The target was a CIP111-like protein from Pentapetalae.

Target sequence: MASRASVELHTLIYFRNQPIDTEARIVKIRSNGFIVFVPKYGIEGPVYLTTRAEKGSGEWRVDEQQQKIIKMDNNSLSYSVLQAVRIHMEVVERQPNRPKLQLTLIT

Starting nanobody, numbered sequentially along the chain: QVQLQESGGGLVQAGGSLRLSCAASGSDFRILMVDWDRQAPGKQRELVATILGEDSTDYADSVKGRFTISRDNAKNTVYLQMNSLKPEDTAVYYCNAYVRQGRSPGERYWGQGTQVTVSS

Folding the sequences together gives this model.
């Protein structure tokens, strides 16, 4: 049985060769990104903002009072609870027979 | 297939209350998420309240403590109870929802909007 944080098996089968872009809603800010709810499919999952660029990438800081995460080298870029974002959903299988649904931010 | 019908808007004095309704109709559907948005003249549309699933709710800071979103599954209706209304709450209020029919993925539907006017 998949964990509560994992997407149900039928959802993994649905997305296996069918990555999709869709709307999500930020519901919680984390130190390295945020948790979103995906209303089209009724699922919840993490989105990570960890540095993926080699140079010029900024770190992120959390403003707990305003409930947002702010890019440290560009204060005009932030993400807040309630904010709608677009995400890419795809099934990845980094370990054999252990597929999981990965959510990534579309900028 | 699915239609959203808003109601309950009107003119009210500051400090008063209104309850907006967003009724969904159609066959074989299930509401996954409902947003209430508002748009005042000359301003951008803003998210006011969200109900995700059955009872997970969140609100914009400007309305926390005054507005309450809820749903009545027997009537397929989502409500926005607005208390302690202020002139700055004057706007057209829109509901929109992700709704699932049968086994299909959810689709977003919009209501037509209802006017709320708060006089000082």
């Amino acid at each position: 049985m998949a964990s509560r944080a994992s997407v149900e098996l039928h959802t993994l089968i649905y997305f296996r060769n069918q990555p999709i872009d869709t709307e999500a809603r930020i519901v919680k800010i984390r130190s390295n990104g945020f948790i979103v709810f995906v209303p089209k499919y009724g699922i919840e999952g993490p989105v990570y903002l960890t540095t993926r660029a080699e140079k010029g990438s900024g770190e992120w800081r959390v403003d707990e009072q305003q409930q947002k995460i702010i890019k440290m080298d560009n204060n005009s870029l932030s993400y807040s609870v309630l904010q709608a974002v677009r995400i890419h959903m795809e099934v990845v299988e980094r370990q054999p027979n252990r597929p999981k649904l990965q959510l990534t931010l579309i900028t | 297939q699915v239609q959203l019908q808003e109601s309950g808007g009107g003119l009210v004095q500051a400090g008063g209350s209104l309850r907006l309704s967003c009724a969904a109709s159609g066959s074989d559907f299930r509401i996954l998420m409902v947003d209430w948005d508002r748009q005042a003249p000359g301003k951008q549309r803003e998210l006011v309240a969200t109900i995700l699933g059955e009872d997970s709710t969140d609100y914009a800071d400007s309305v926390k403590g005054r507005f309450t979103i809820s749903r009545d599954n027997a009537k397929n209706t989502v409500y926005l109870q607005m208390n302690s209304l202020k002139p700055e709450d004057t706007a057209v209020y829109y509901c929109n929802a992700y709704v699932r029919q049968g086994r299909s993925p959810g689709e977003r539907y919009w209501g037509q909007g209802t006017q709320v006017t708060v006089s000082s």

All structures and binding outcomes below were computed by a model, and none was measured.

## Step 1: positions 50, 52 and 59

With the binder's Thr50 changed to Glu, Leu52 to Asp and Tyr59 to Ile, the starting design was predicted to remain by far the better binder. In this CDR2 region, Thr50 had hydrogen-bonded to the target's Arg25 and rested against its Leu82. Leu52 had lain on the target's Phe37, and Tyr59 had grazed Leu82. The variant could not be placed reliably. Burying carboxylates against a greasy surface was probably costly, although no single mutation could be blamed.

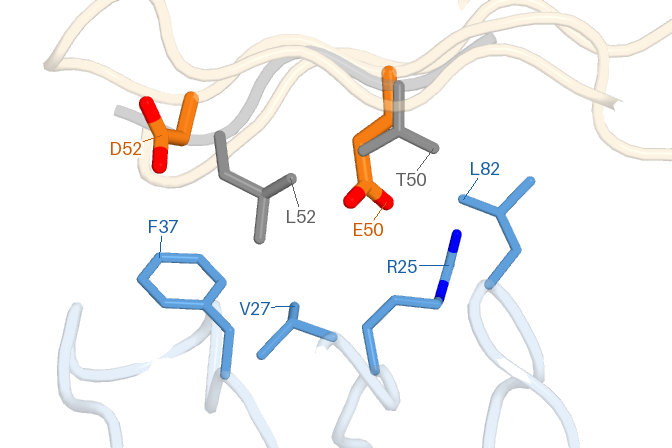
Thr50 to Glu and Leu52 to Asp, laid onto the earlier pose near target Arg25, Val27, Phe37 and Leu82, with old side chains gray, new ones orange and target residues blue. The close-ups each come from a single predicted structure, whose polar contacts are dashed; the text follows the consensus of the predictions, so the two can differ.

## Step 2: position 98

Bearing the Tyr98 to Asp mutation, the binder was predicted to bind far less strongly. This CDR3 tyrosine had covered the target's Pro39 and Lys40 and hydrogen-bonded to its Glu23. With Asp, no dependable complex emerged. A short acid likely left that surface uncovered while bringing negative charge toward Glu23.

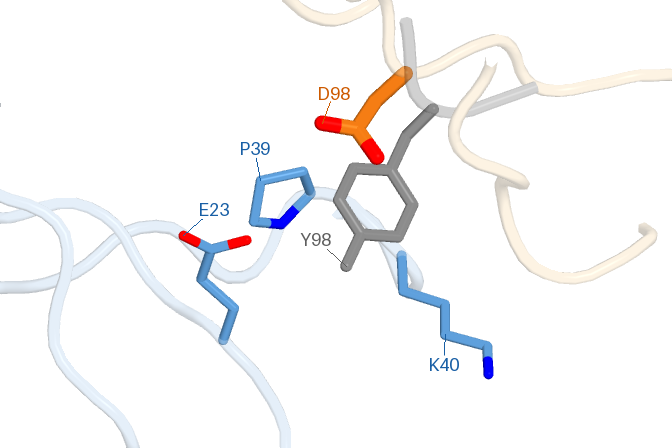
Tyr98 to Asp, with target Glu23, Pro39 and Lys40.

## Step 3: position 100

Arg100 to Gln, in CDR3, enhanced predicted binding, and this variant became the current lead. Neither side chain touched the target consistently, so direct contacts did not explain the gain. The backbone of the binder's Gly106, already paired with that of the target's Lys40, gained further hydrogen bonding to that residue, perhaps because the loop settled differently.

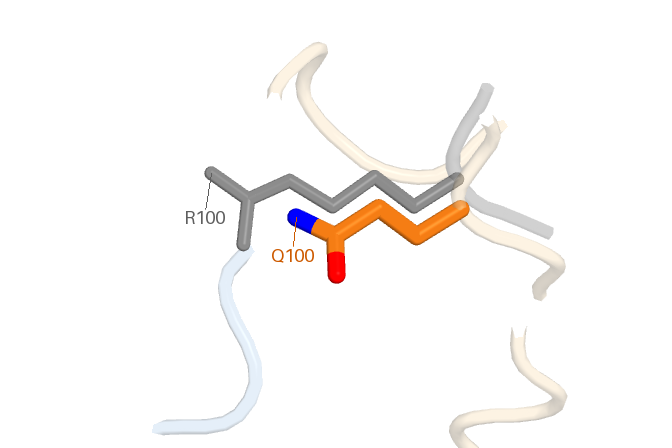
Arg100 to Gln, with no target residue close enough to be drawn.

## Step 4: positions 32 and 98

The computed effect of Leu32 to Phe with Tyr98 to Trp was roughly neutral, and the current lead stayed. In CDR1, Leu32 had only brushed the target's Phe37, Pro39 and Lys40, whereas Phe sat against Phe37 and Gly42. Trp98 still covered Pro39 and Lys40 but lacked the hydrogen bond to Glu23. Elsewhere in the binder, Thr50 gained contact with the target's Leu82, and Gly106 lost its added bond. The gains and losses may have cancelled.

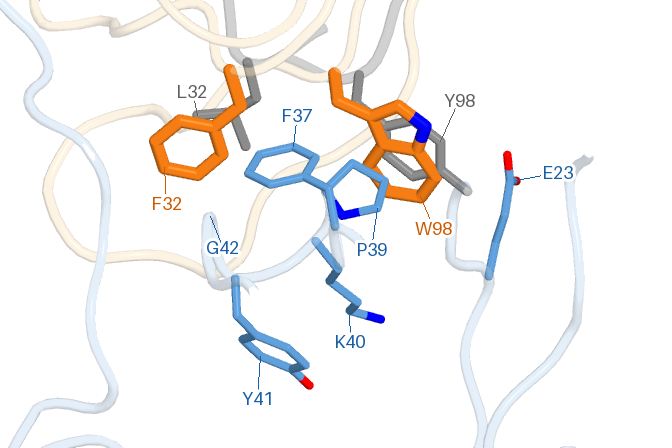
Leu32 to Phe and Tyr98 to Trp, with target Glu23, Phe37, Pro39, Lys40, Tyr41 and Gly42.

## Step 5: positions 32 and 59

Leu32 to Tyr and Tyr59 to Ile, when placed in the current lead, shifted predicted binding unfavorably and were dropped. Tyr32 met the target's Gly42 in place of the leucine's light contacts, and Ile59 lost the faint touch on the target's Leu82. The binder's Thr50 gained a hydrogen bond to the target's Arg25, but that apparently did not compensate. Either mutation could have caused the decline.

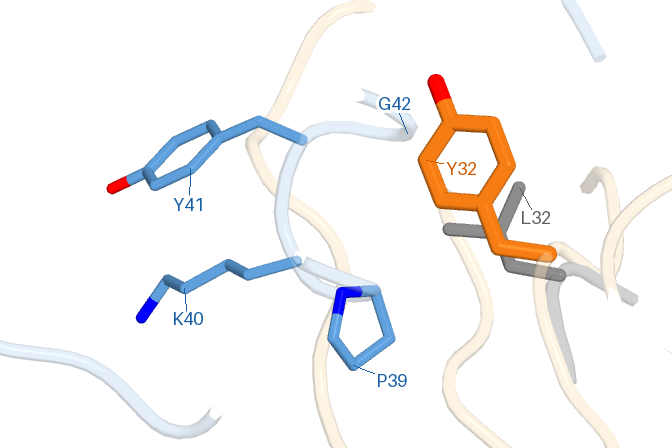
Leu32 to Tyr, with target Pro39, Lys40, Tyr41 and Gly42.

## Step 6: positions 35 and 50

Asp35 to Glu with Thr50 to Met was expected to render the binder far less potent than the current lead. Asp35, in CDR1, had formed a salt bridge with the target's Arg25, while Thr50 lay at the edge of contact with Arg25 and Leu82. The model found no trustworthy arrangement for the variant. Since Glu preserved the charge, a plausible inference was that longer side chains crowded the space around the arginine.

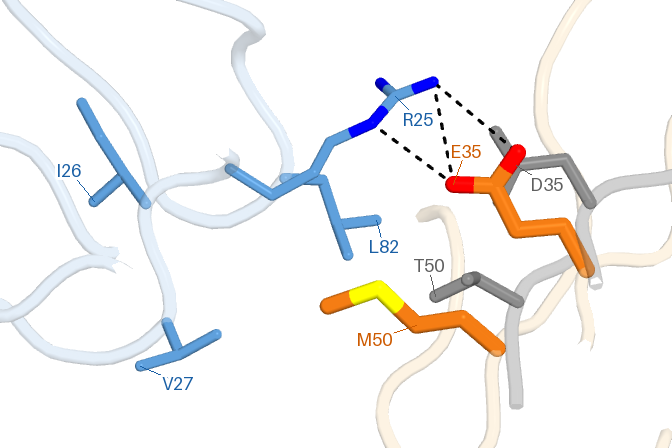
Asp35 to Glu and Thr50 to Met, with target Arg25, Ile26, Val27 and Leu82.

## Step 7: positions 58, 98 and 106

With Asp58 changed to Tyr, Tyr98 to Leu and Gly106 to Asp, the current lead was about matched in predicted binding and was retained. Tyr58 reached the target's Val27 as well as Leu82, which Asp had already touched. Leu98 lay against the target's Glu23 and no longer covered Pro39 or Lys40. Asp106 traded backbone hydrogen bonding for packing and a salt bridge with Lys40.

The whole pose shifted. The binder's Arg30 and Leu32 engaged the target's Lys40, its Met33 moved from Phe37 to Glu23, and its Pro105 left Lys40 and Tyr41. The new contacts seemed to replace the old without adding to them.

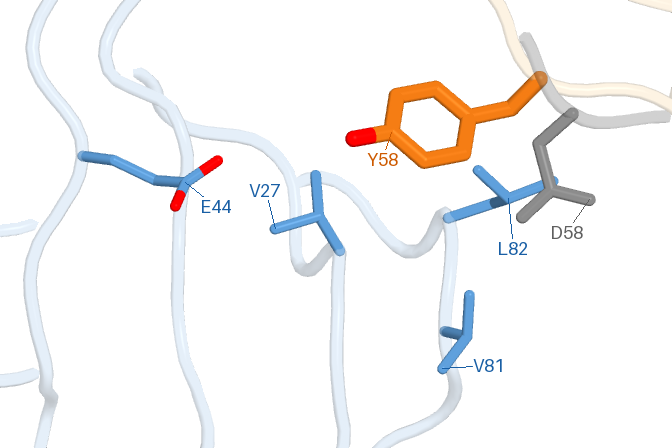
Asp58 to Tyr, with target Val27, Glu44, Val81 and Leu82.

## Step 8: positions 53, 98 and 106

Carrying Gly53 to Ile, Tyr98 to Trp and Gly106 to Ala, the binder was modelled as binding more strongly, and it became the current lead. Ile53 just reached the target's Phe37, where glycine had made no lasting contact. Trp98 covered the target's Pro39 and Lys40 without bonding to Glu23. Ala106 preserved the backbone hydrogen bonding to Lys40 and also nestled against it, while the binder's Thr50 gained contact with the target's Leu82. Added nonpolar contact on an intact backbone pairing probably helped, but the credit belonged to the set.

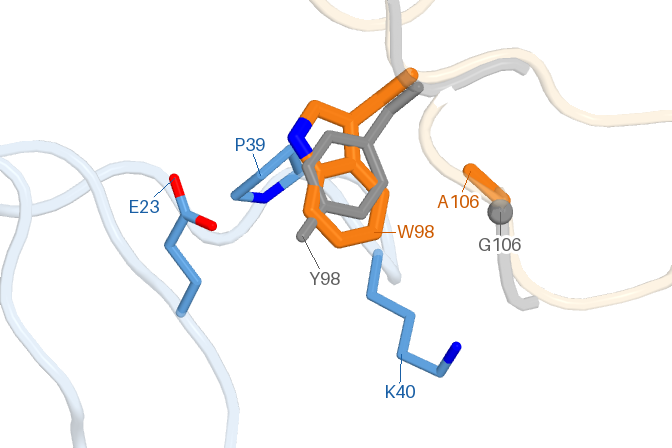
Tyr98 to Trp and Gly106 to Ala, with target Glu23, Pro39 and Lys40.

## Step 9: positions 32 and 108

Leu32 to Tyr with Arg108 to Lys roughly preserved predicted binding, and neither was carried forward. Tyr32 lay against the target's Phe37, Tyr41 and Gly42, a patch the leucine had only skimmed. Lys108, in CDR3, kept the salt bridge to the target's Glu23 and avoided the arginine's close approach to the like-charged Arg25. These tidier contacts brought no clear benefit. Tolerance of Tyr32 here cast some suspicion on Ile59 in step 5, though the backgrounds differed.

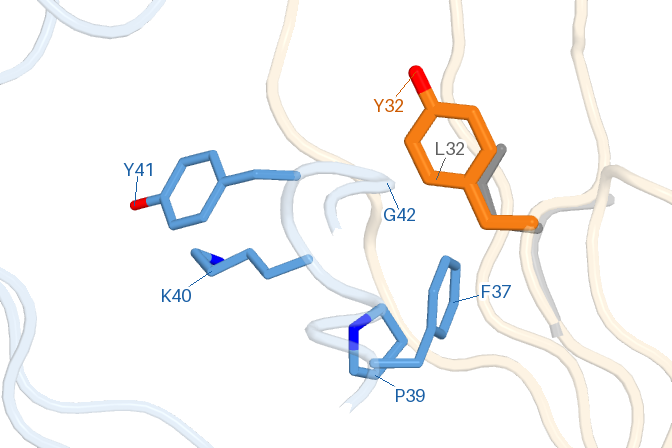
Leu32 to Tyr, with target Phe37, Pro39, Lys40, Tyr41 and Gly42.

## Step 10: position 106

The effect of Ala106 to Asp, judged against the current lead, was a large predicted reduction in binding. Asp kept the backbone pairing and side-chain contact with the target's Lys40, but lost the additional hydrogen bond and formed no salt bridge. In step 7 it had made that bridge, alongside other mutations and in a shifted pose. Here the carboxylate may have shed water without finding a partner.

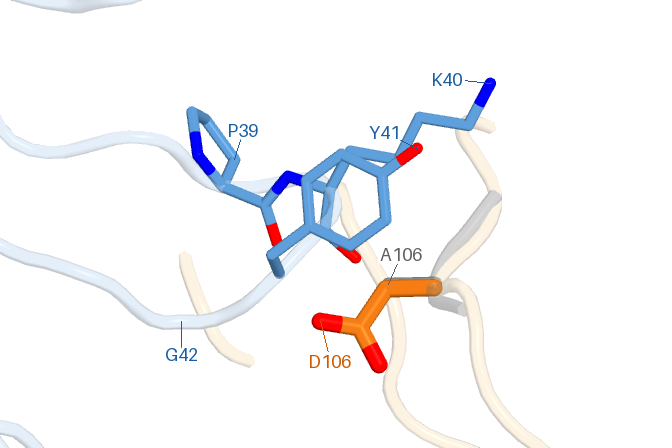
Ala106 to Asp, with target Pro39, Lys40, Tyr41 and Gly42.

## Step 11: positions 58 and 59

Asp58 to Thr and Tyr59 to Phe, when introduced together, left computed binding about where it was, so the current lead stood. Thr58 touched the target's Val81 as well as Leu82, but the binder's Thr50 lost its own contact with Leu82. Phe59 grazed Leu82 just as tyrosine had, suggesting that the hydroxyl contributed little.

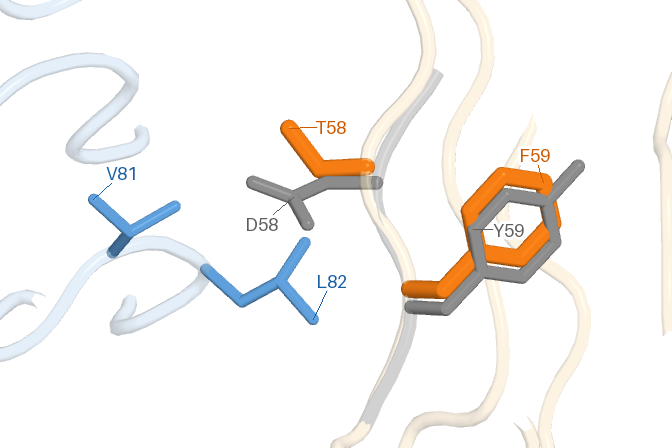
Asp58 to Thr and Tyr59 to Phe, with target Val81 and Leu82.

## Step 12: position 59

Tyr59 to His was expected to leave the binder about equally potent, and it was not kept. Histidine made the same marginal contact with the target's Leu82. With so little of the side chain involved, different rings seemed interchangeable here.

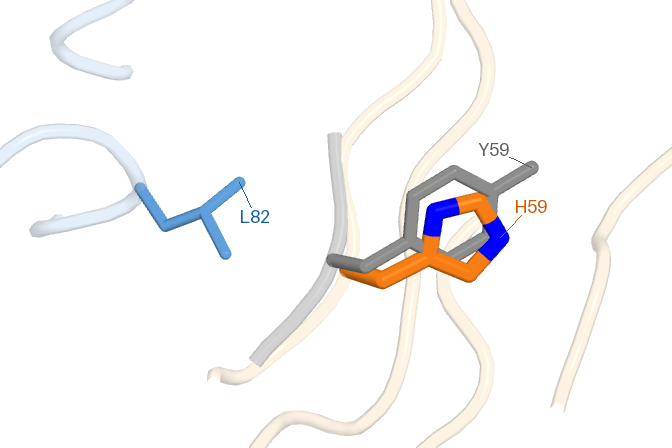
Tyr59 to His, with target Leu82.

## Step 13: positions 52 and 58

Once Leu52 was changed to Val and Asp58 to Ala, the current lead was outperformed in predicted binding, and the variant replaced it. Val52 stayed against the target's Phe37, and Ala58 against its Leu82. The binder's Tyr59 gained a backbone hydrogen bond to the target's Gln67, which framework Lys64 also now touched, while the binder's Arg108 lost its salt bridge to Glu23. Smaller side chains, and less charge beside Leu82, may have let this flank sit closer.

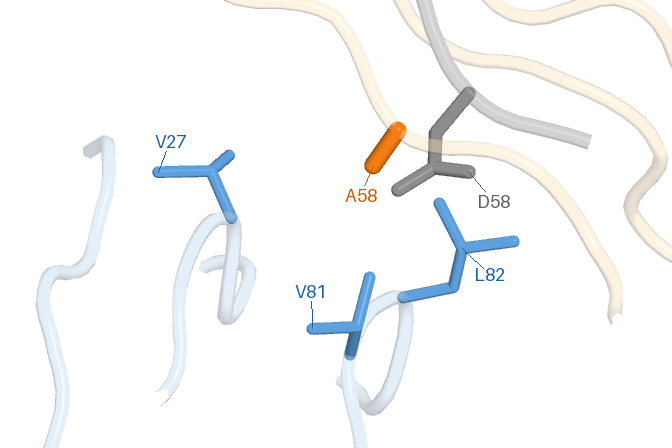
Asp58 to Ala, with target Val27, Val81 and Leu82.

## Step 14: positions 52 and 98

With Val52 returned to Leu and Trp98 changed to Ile, the binder was predicted to bind far more weakly. Valine had contacted the target's Phe37, and tryptophan its Pro39 and Lys40. The variant had no convincing placement. Because Leu52 had served in earlier leads, losing the broad ring was the likelier cause. Even so, Leu98 had been tolerated in the shifted pose of step 7, so the need for a ring probably depended on context.

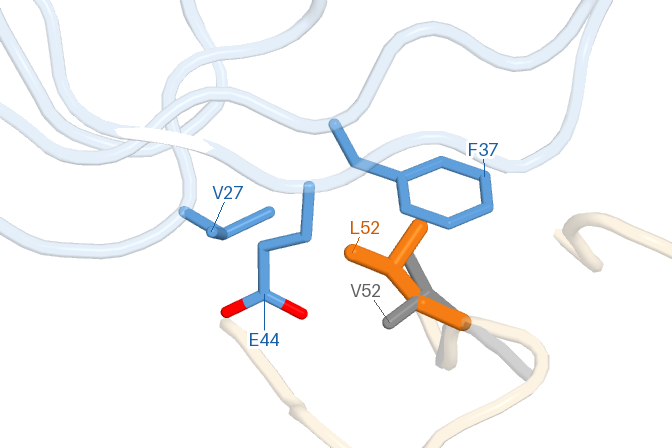
Val52 to Leu, laid onto the earlier pose near target Val27, Phe37 and Glu44.

## Step 15: positions 32, 35 and 108

Leu32 to Gln, Asp35 to Trp and Arg108 to Gly together greatly diminished predicted binding. Leu32 had rested on the target's Phe37, Asp35 had paired with its Arg25, and Arg108 had sat near that same positive charge. No well-defined complex resulted. Replacing a salt bridge with a bulky ring was the leading suspect, in keeping with step 6, though Asp35 was never changed alone.

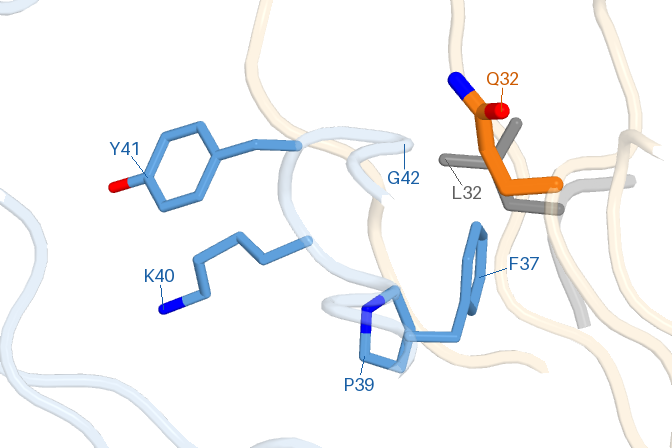
Leu32 to Gln, with target Phe37, Pro39, Lys40, Tyr41 and Gly42.

## Step 16: positions 54 and 56

The modelled effect of Glu54 to Ser with Ser56 to Thr was an improvement in binding, and both were kept. The binder's Glu54 had sat close to the target's Glu44, acid facing acid, and Ser56 had scarcely reached that residue. Ser54 and Thr56 both hydrogen-bonded to Glu44, and Thr56 also leaned on the target's Val27. Turning a repulsion into hydrogen bonds plausibly outweighed the loss of contact between the binder's Pro105 and the target's Lys40.

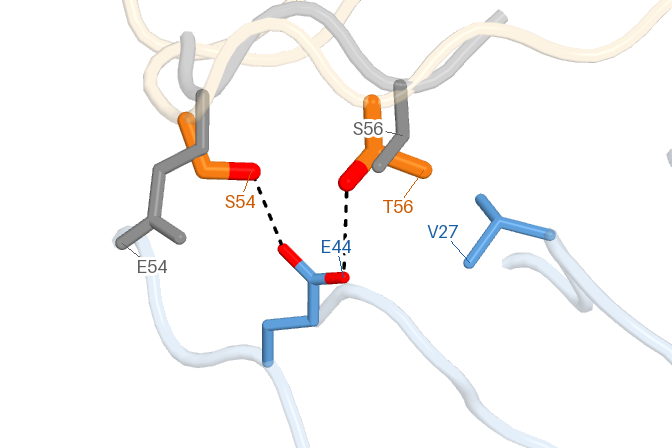
Glu54 to Ser and Ser56 to Thr, with target Val27 and Glu44.

## The final design

The step 16 variant was the best overall, with a confidently modelled interface and far better predicted binding than the start. It carried Leu52 to Val, Gly53 to Ile, Glu54 to Ser, Ser56 to Thr, Asp58 to Ala, Tyr98 to Trp, Arg100 to Gln and Gly106 to Ala.

Final sequence: QVQLQESGGGLVQAGGSLRLSCAASGSDFRILMVDWDRQAPGKQRELVATIVISDTTAYADSVKGRFTISRDNAKNTVYLQMNSLKPEDTAVYYCNAWVQQGRSPAERYWGQGTQVTVSS

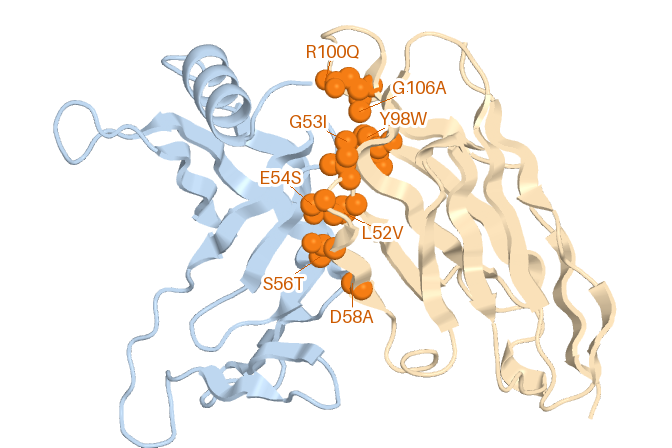
The whole final complex, with the target pale blue, the binder pale orange and the side chains that differ from the start as orange spheres.

## What the predictions favored

On the target's strands, the predictions favored compact nonpolar contact. The binder's Leu32, Met33, Val52 and Ile53 gathered around the target's Phe37, while its Leu47, Thr50 and Ala58 covered Leu82. Polar target residues were best served by matched partners: a short acid at binder position 35 for Arg25, and small hydroxyl side chains at 54 and 56 for Glu44. The binder's Tyr59 backbone and framework Asp61 and Lys64 added hydrogen bonds to the target's Gln67.

At the target's Pro39 to Tyr41 loop, the predictions favored an aromatic ring at binder position 98, Pro105 against Tyr41, and a small residue at 106 whose backbone paired with Lys40. Uncharged Gln was preferred to Arg at binder position 100, although it made no steady contact.

The clearest things to avoid were Asp at binder position 98 and, in this pose, at 106. Mutations tested only in combination also argued against acids at 50, 52 and 54, and against longer side chains at 35 and 50. Larger rings at 32 and other rings at 59 offered no evident predicted gain.